Designing an antibody Fv against the ribosomal silencing factor RsfS

A helical glutamate, met by a lysine and by tyrosines from the antibody, is the most distinctive residue of this site on RsfS from Atribacterota. Hydrophobic and acidic residues surround it, with a strand nearby.

Target sequence: MNPKEKCLIVLEVADEKKMQDVVVLDLRNVFPVADYWIIGSAATFIQTKAIAEEIKKTLDSYSVQPFHIEGFDAGEWILMDYGDVIVHIFREEERQYYQLEKLWRNALLVYSKELQVNKFNEID

Starting Fv: VH: QVQLQESGPGLVKPSQTLSLTCSFSGFSLTSYFLGVGWIRQPSGKGLEWLAYIYADDKKSYNPSLKSRLTISKDTSKNQVSLKITSVTAADTAVYFCARRRLYKIDYWGQGTLVTVSS VL: DIQMTQSTSSLSASVGDRVTITCRASQRIYIFLAWYQQKPGKAVKLLIYYALLLASGVPSRFSGSGSGTDYTLTISSLQQEDFATYFCQQNYDDRLTFGQGTKLEIK

A model of the two together, with the target as the first chain:
């Protein structure tokens, strides 16, 4: 499964589970380890855990497993490492504190529901 | 509730221009991940994609028909229109309006029959 | 263009039957496969997208499977309302080609 496919599946889960402020960043020209980051938030750690569980379950149905998951027990910042795609699920308060997407200011914004951006048809 | 409805002339003479209008409700073509477009089905044949238009006015046309197709939108009226020039009997079909969200066509209209006949 | 082939144009079945409809792509299309249901005089309905995901409001008796080039739509226990024509469609490229359809008829 290529990284674009993983992103699209994660976005469907994020929409179904009401994940907030979801963005997809293209890091291919900025960061050599991962192709895409998906970043979003939820109001509670119960919701962040539910989102992570549904993402894992849905990708498992495609026989896609993460290399590891960090921060699940606390639910404040969950990182799901699928190799070429990294999913960051923040409790909203922690997202405002860390502001992770600002570390990659030169990354291409591929998707944002809030900013009305969709560039998936322009990437491979 | 998302709904799309096609409006067309029913009968068109060969060599004329076919004009179709899609009126939709339950969403606005303001989200850049949404497109509205047209698919047709000739009698006893399969489905053929024609064109899509997105909120940012990006257009996508079926390359085999591109020279005869024009798609446009009126965002304030929630309408998308298609024109097909120089029609022939091969353009006789049921024409569907449909919504595309990312990589799926999630809502379709009921279709409108257009017959090209002298 | 990517050709989508549904080898069976018509299929007869009874209420309660398990039905499988197949679709083959001329090249790999990965997850970019959708299934649609068409009934005369009604809007076409999306059933399955991304090869495996069930569209909103679609009964759980419908399921999708497959990857690469070979895909199936399965109805686990056929209901009266399921007699229709079923199309597969690829979204891998911007050409959006459809299979020719499989008509599911009452036996």
């Amino acid at each position: 499964m290529n990284p674009k496919e993983k992103c699209l599946i994660v976005l469907e889960v994020a929409d179904e589970k009401k994940m907030q402020d979801v963005v997809v960043l293209d890091l291919r020209n900025v960061f050599p380890v991962a192709d895409y980051w998906i970043i979003g938030s939820a109001a509670t750690f119960i919701q962040t855990k539910a989102i992570a569980e549904e993402i894992k379950k849905t990708l498992d149905s495609y026989s896609v497993q993460p290399f590891h998951i960090e921060g699940f027990d606390a639910g404040e910042w969950i990182l799901m490492d699928y190799g070429d795609v990294i999913v960051h699920i923040f409790r909203e308060e922690e997202r405002q504190y860390y502001q992770l997407e600002k570390l990659w200011r030169n990354a291409l914004l591929v998707y944002s529901k809030e900013l009305q951006v969709n560039k998936f048809n322009e990437i491979d | 509730q998302v709904q799309l409805q096609e409006s067309g002339p029913g009968l068109v003479k060969p060599s004329q221009t076919l004009s179709l209008t899609c009126s939709f409700s339950g969403f606005s073509l303001t989200s850049y991940f949404l497109g509205v477009g047209w698919i047709r089905q000739p009698s006893g044949k399969g489905l053929e994609w024609l064109a899509y238009i997105y909120a940012d006015d990006k257009k996508s046309y079926n390359p085999s028909l591109k020279s005869r197709l024009t798609i446009s939108k009126d965002t304030s009226k929630n309408q998308v229109s298609l024109k097909i020039t120089s029609v022939t009997a091969a353009d006789t079909a049921v024409y569907f309006c449909a919504r595309r969200r990312l990589y799926k066509i999630d809502y379709w209209g009921q279709g409108t029959l257009v017959t090209v006949s002298s | 263009d990517i050709q989508m082939t549904q080898s069976t144009s018509s299929l007869s079945a009874s209420v309660g039957d398990r039905v499988t409809i197949t679709c083959r792509a001329s090249q790999r299309i990965y997850i970019f496969l959708a299934w649609y249901q068409q009934k005369p005089g009604k809007a076409v309905k999306l059933l399955i997208y991304y090869a495996l995901l069930l569209a909103s409001g679609v009964p759980s008796r419908f399921s999708g499977s497959g990857s690469g080039t070979d895909y199936t739509l399965t109805i686990s226990s056929l209901q009266q309302e399921d007699f229709a024509t079923y199309f597969c469609q690829q979204n891998y490229d911007d050409r959006l080609t459809f299979g020719q359809g499989t008509k599911l008829e009452i036996k």

All structures here are predicted, and all effects on binding are computed from them rather than measured. Numbering runs sequentially along each chain, not by an antibody scheme. Antibody residues are marked heavy-chain or light-chain; all others belong to the target.

1. The first design combines heavy-chain T30N and R101D with light-chain F32D. Heavy-chain Thr30 grazes Gln116, heavy-chain Arg101 in CDR-H3 forms salt bridges with Glu12 and Asp15, and light-chain Phe32 rests against Glu5 and Leu8. Predicted binding is greatly diminished, and no reliable complex emerges. Carboxylates facing an acidic helix are probably repelled, although no single replacement can be blamed.

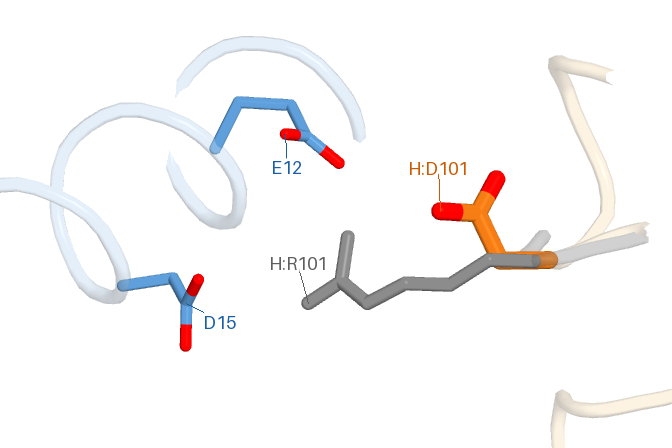
Heavy-chain R101D is overlaid on the earlier pose, with the old side chain gray, the new one orange, and target Glu12 and Asp15 blue. Each close-up shows one of several predicted models, with close polar atoms joined by dashes; the text goes by what most predictions agree on, which may be fewer bonds.

2. Heavy-chain T30V alters the threonine beside Gln116, while light-chain L53H replaces a CDR-L2 leucine lying against Tyr62. Compared with the current lead, still the starting Fv, this is predicted to be a far poorer binder. Its placement is uncertain, but polar histidine may cover the target's ring less well than leucine.

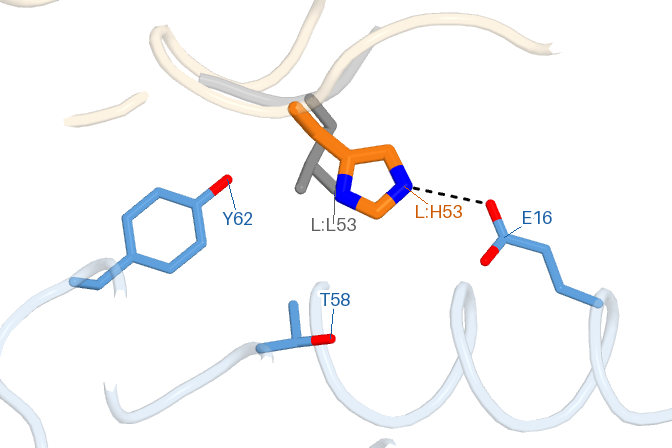
Light-chain L53H is shown with target Glu16, Thr58 and Tyr62.

3. Heavy-chain Y103F removes the hydroxyl from a tyrosine that hydrogen-bonds to Lys4 and touches Leu8, and light-chain L53I reshapes the leucine at Tyr62. Introducing the pair sharply decreases computed affinity and leaves no dependable pose. Both replacements are conservative, so the hydroxyl, the leucine's shape or both may matter.

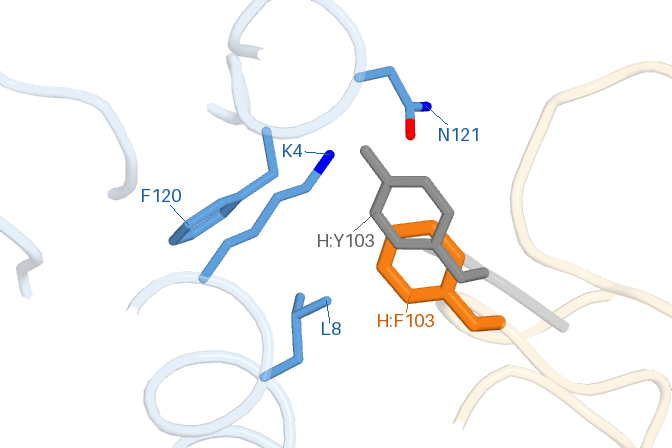
Heavy-chain Y103F appears among target Lys4, Leu8, Phe120 and Asn121.

4. Heavy-chain T30S, beside Gln116, accompanies light-chain I31N and Y50M. Light-chain Ile31 nestles among Glu5, Ile9 and Tyr62; light-chain Tyr50 covers Leu8 and Glu12 and makes a backbone hydrogen bond with Tyr62. Incorporating these replacements is expected to reduce affinity severely. The new contacts cannot be assigned, but poorer hydrophobic packing on the helices is a plausible cause.

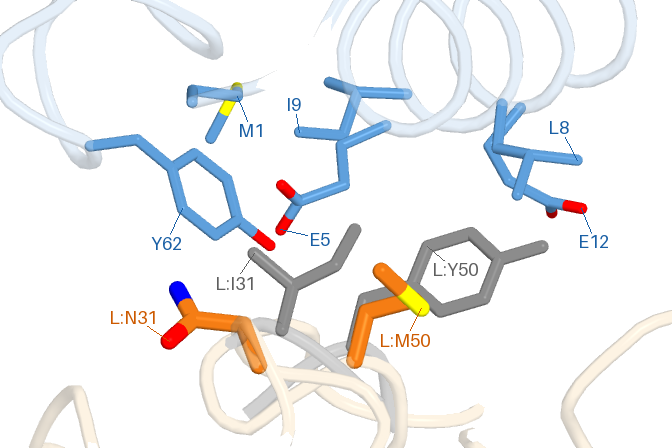
Light-chain I31N and Y50M are overlaid on the earlier pose near target Glu5, Leu8, Ile9, Glu12 and Tyr62.

5. Here light-chain Y49E and Y50N are examined. Both tyrosines lie against Glu12, and light-chain Tyr49, a framework residue, also hydrogen-bonds to it. Modelled binding is greatly diminished, with no settled arrangement. The design probably suffers from losing aromatic surface while placing an acid beside Glu12.

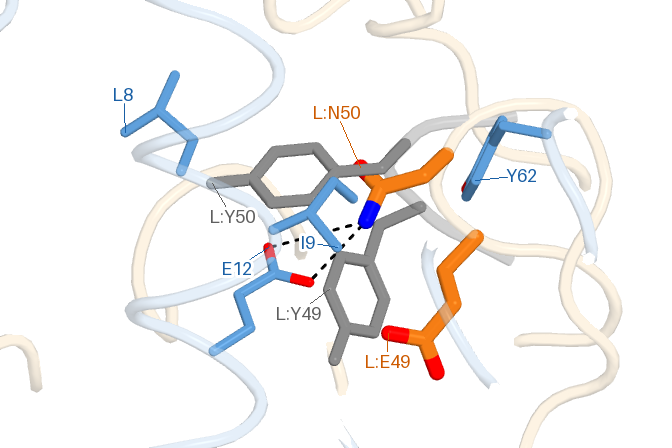
Light-chain Y49E and Y50N are drawn with target Leu8, Ile9, Glu12 and Tyr62.

6. Heavy-chain S31Q lengthens a residue that hydrogen-bonds to Gln116, and light-chain F32R replaces the CDR-L1 ring over Glu5 and Leu8. Against the current lead, the pair is predicted to give a much poorer binder, which cannot be placed reliably. Arginine complements Glu5 in charge but may cover Leu8 badly; the glutamine could also be responsible.

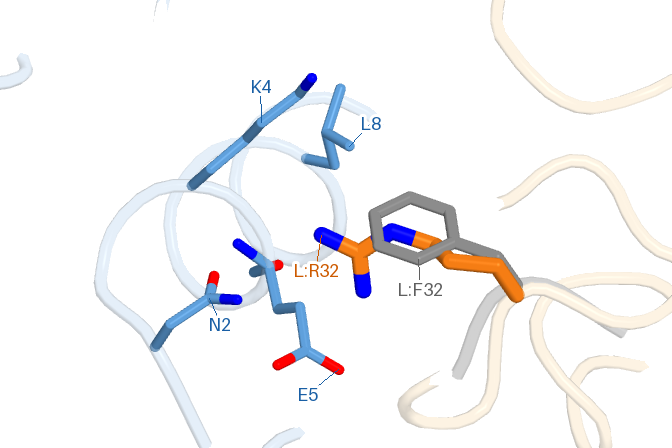
Light-chain F32R is overlaid on the earlier pose beside target Lys4, Glu5 and Leu8.

7. Heavy-chain Y32T removes a ring that contacts Gln116, while light-chain F32D and Y50L remove those around Leu8. Introducing them greatly decreases predicted affinity. No trustworthy structure results, though smaller side chains would be expected to fill these spaces poorly.

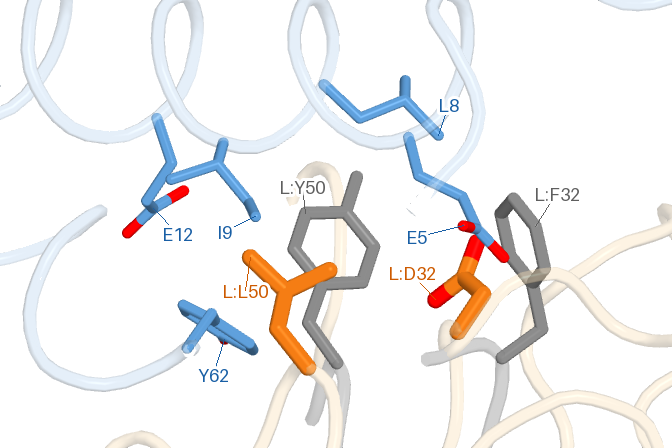
Light-chain F32D and Y50L appear with target Glu5, Leu8, Glu12 and Tyr62.

8. Light-chain Y30D replaces a tyrosine resting on Glu5, and light-chain R95A shortens a CDR-L3 residue with no consistent target contact. Incorporating both is predicted to boost affinity, and this design becomes the current lead. The new aspartate sits near the like charge of Glu5, and the alanine makes no lasting contact, so the contacts do not explain the gain.

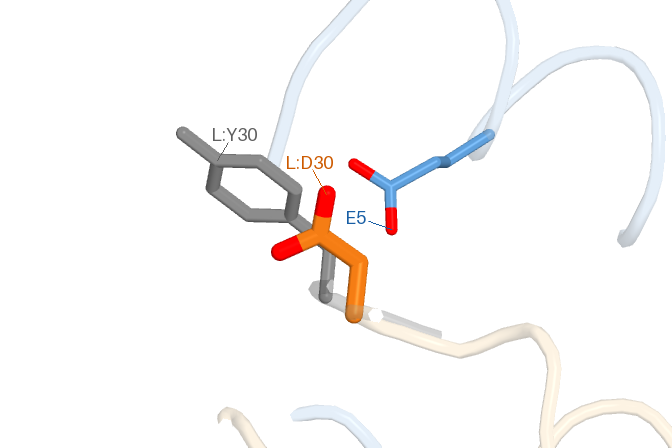
Light-chain Y30D is shown beside target Glu5.

9. Here heavy-chain Y32F and F33E are examined with light-chain L52R. In CDR-H1, the tyrosine touches Gln116 and the phenylalanine Lys113 and Asn118; the light-chain leucine meets Tyr62. Predicted binding is enhanced, and all three replacements join the current lead. Heavy-chain Glu33 forms a salt bridge with Lys113 and hydrogen-bonds to Tyr111, while heavy-chain Phe32 adds a backbone hydrogen bond with Asn118. Light-chain Arg52 stays against Tyr62 and bonds to the Ser61 backbone, and heavy-chain Tyr103 gains a hydrogen bond to Asn121. Better polar pairing probably helps, but the credit cannot be divided.

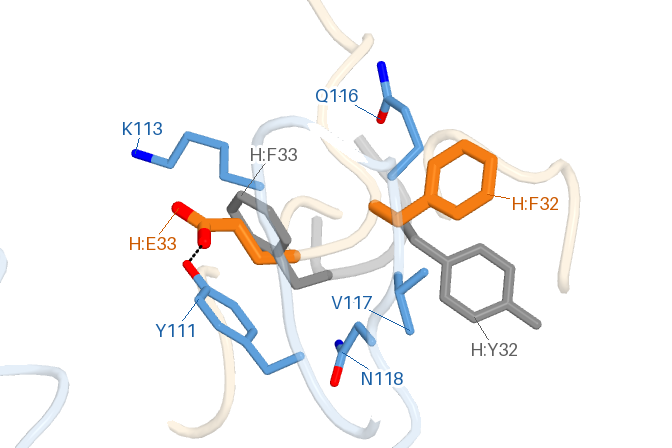
Heavy-chain Y32F and F33E are drawn with target Tyr111, Lys113, Gln116 and Asn118.

10. Heavy-chain E33W replaces the partner of Tyr111 and Lys113, and light-chain D30K reverses the charge near Glu5. The result is predicted to be a far poorer binder than the current lead. The tryptophan lies against Lys113 and Gln116, and the lysine touches Glu5 without a salt bridge. Heavy-chain Phe32 loses its bond to Asn118, and heavy-chain Tyr103 leaves Phe120. Added bulk may be a poor exchange for the glutamate's polar interactions.

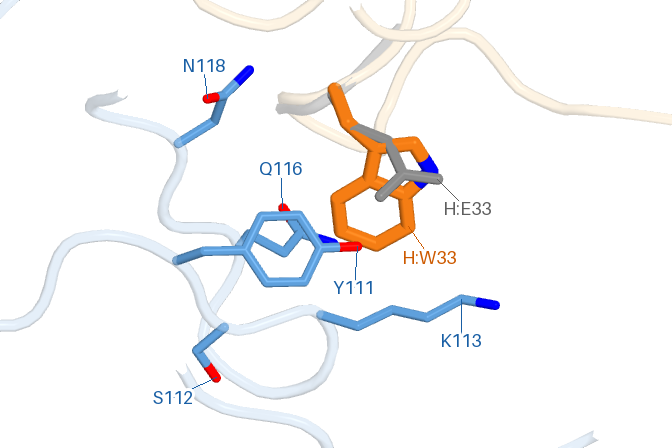
Heavy-chain E33W appears with target Tyr111, Lys113, Gln116 and Asn118.

11. Heavy-chain Y103V shortens a residue touching Lys4, Leu8, Phe120 and Asn121, while light-chain Y50F and R52Q alter neighbours of Tyr62. Introducing them sharply decreases computed affinity. The new light-chain residues largely preserve their predecessors' contacts, but the valine has no stable partner. Heavy-chain Arg101 loses its salt bridge to Glu12, and CDR-H1 gains packing but loses hydrogen bonds. The missing CDR-H3 ring is the likeliest cause, though it is not tested alone.

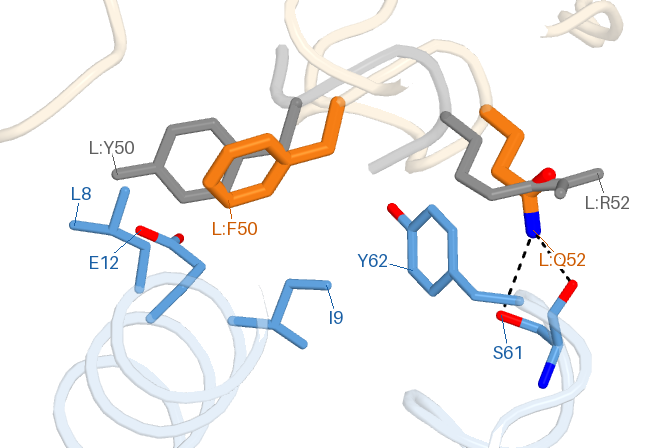
Light-chain Y50F and R52Q are shown with target Leu8, Ile9, Glu12, Ser61 and Tyr62.

12. Heavy-chain F32I removes the ring at Gln116, and light-chain I31W enlarges the residue among Glu5, Ile9 and Tyr62. Incorporating both is expected to reduce affinity greatly, and no convincing complex forms in the model. Tryptophan may crowd the helices, or isoleucine may fit the strand poorly.

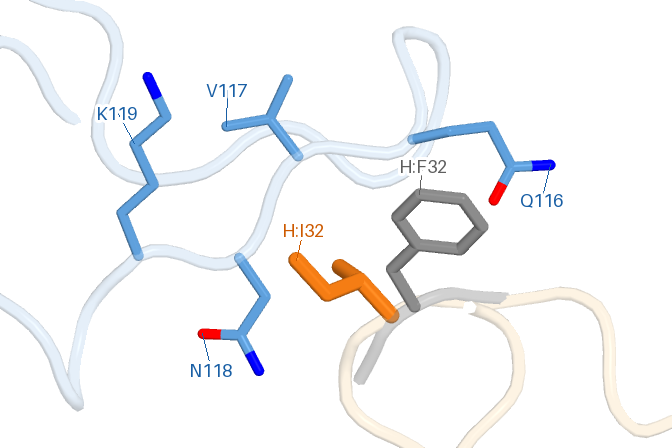
Heavy-chain F32I is overlaid on the earlier pose near target Gln116, Val117 and Asn118.

13. Here heavy-chain F32R, at Gln116 and Asn118, is examined with light-chain Y50F, over Leu8 and Glu12. Predicted binding is greatly diminished, and the pose is unresolved. Since light-chain Phe50 keeps its contacts in design 11, suspicion falls on the arginine, although the lost hydroxyl may contribute.

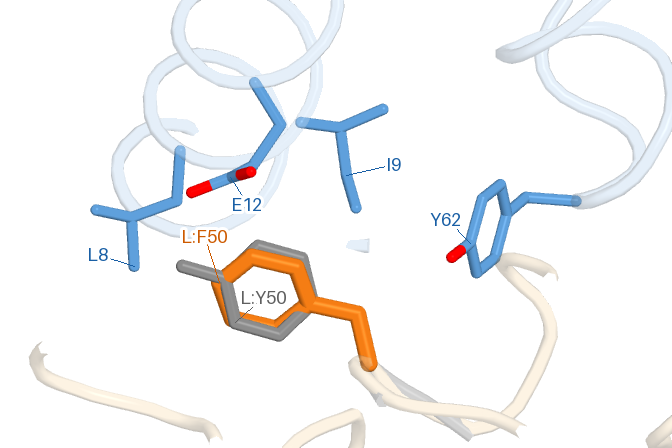
Light-chain Y50F is drawn with target Leu8, Ile9, Glu12 and Tyr62.

14. Heavy-chain L102R replaces a CDR-H3 leucine that only brushes Glu12, Tyr111, Asn118 and Phe120; light-chain N91S alters a residue without a regular target partner. Against the current lead, the pair is predicted to give a better binder, and both are kept. Heavy-chain Arg102 forms salt bridges with Glu12 and Asp15 and hydrogen-bonds to Tyr111, while the serine remains unengaged. Heavy-chain Phe32 trades its backbone bond for broader packing, heavy-chain Arg101 gives up Glu12, and heavy-chain Tyr103 no longer rests on Lys4. The new charge pairing probably outweighs these losses, though the serine may help indirectly.

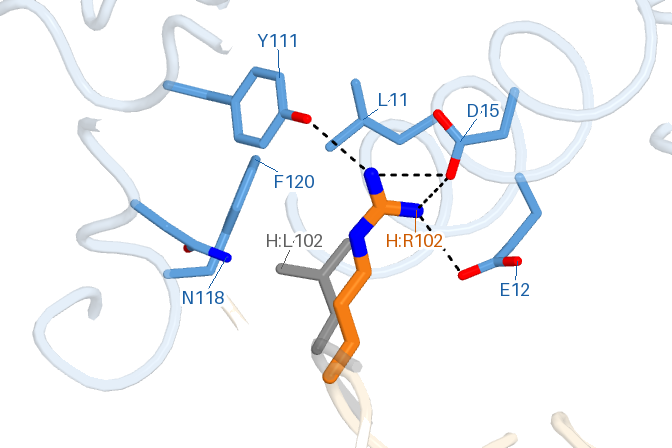
Heavy-chain L102R appears with target Glu12, Asp15, Tyr111, Asn118 and Phe120.

Design 14 is the best overall, with a confidently modelled interface and far better predicted binding than the start. It carries heavy-chain Y32F, F33E and L102R, and light-chain Y30D, L52R, N91S and R95A.

Final Fv: VH: QVQLQESGPGLVKPSQTLSLTCSFSGFSLTSFELGVGWIRQPSGKGLEWLAYIYADDKKSYNPSLKSRLTISKDTSKNQVSLKITSVTAADTAVYFCARRRRYKIDYWGQGTLVTVSS VL: DIQMTQSTSSLSASVGDRVTITCRASQRIDIFLAWYQQKPGKAVKLLIYYARLLASGVPSRFSGSGSGTDYTLTISSLQQEDFATYFCQQSYDDALTFGQGTKLEIK

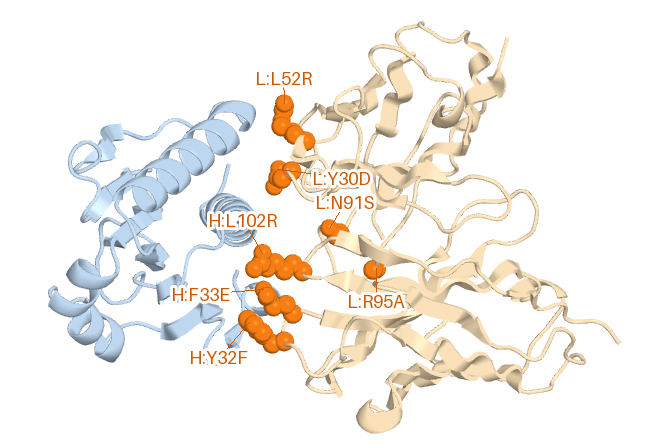
The whole complex shows the target pale blue, the Fv pale orange, and side chains differing from the start as orange spheres.

The predictions favor positive charge facing Glu12 and Asp15, supplied by heavy-chain Arg101, Arg102 and Lys104, with light-chain Tyr49 hydrogen-bonding to Glu12. Around Leu8 they favor aromatic rings: heavy-chain Tyr103 and light-chain Phe32 and Tyr50. Tyr62 suits the aliphatic light-chain Ile31 and Leu53, with light-chain Arg52 reaching the Ser61 backbone. Along the strands, heavy-chain position 32 is best served by a ring and position 33 by a hydrogen-bonding glutamate, while heavy-chain Lys58 pairs with Glu122 beyond them. Although the replacements are tested only in groups, the predictions argue against acids facing Glu12, removing the rings around Leu8 or Gln116, and polar or bulky residues at light-chain position 31.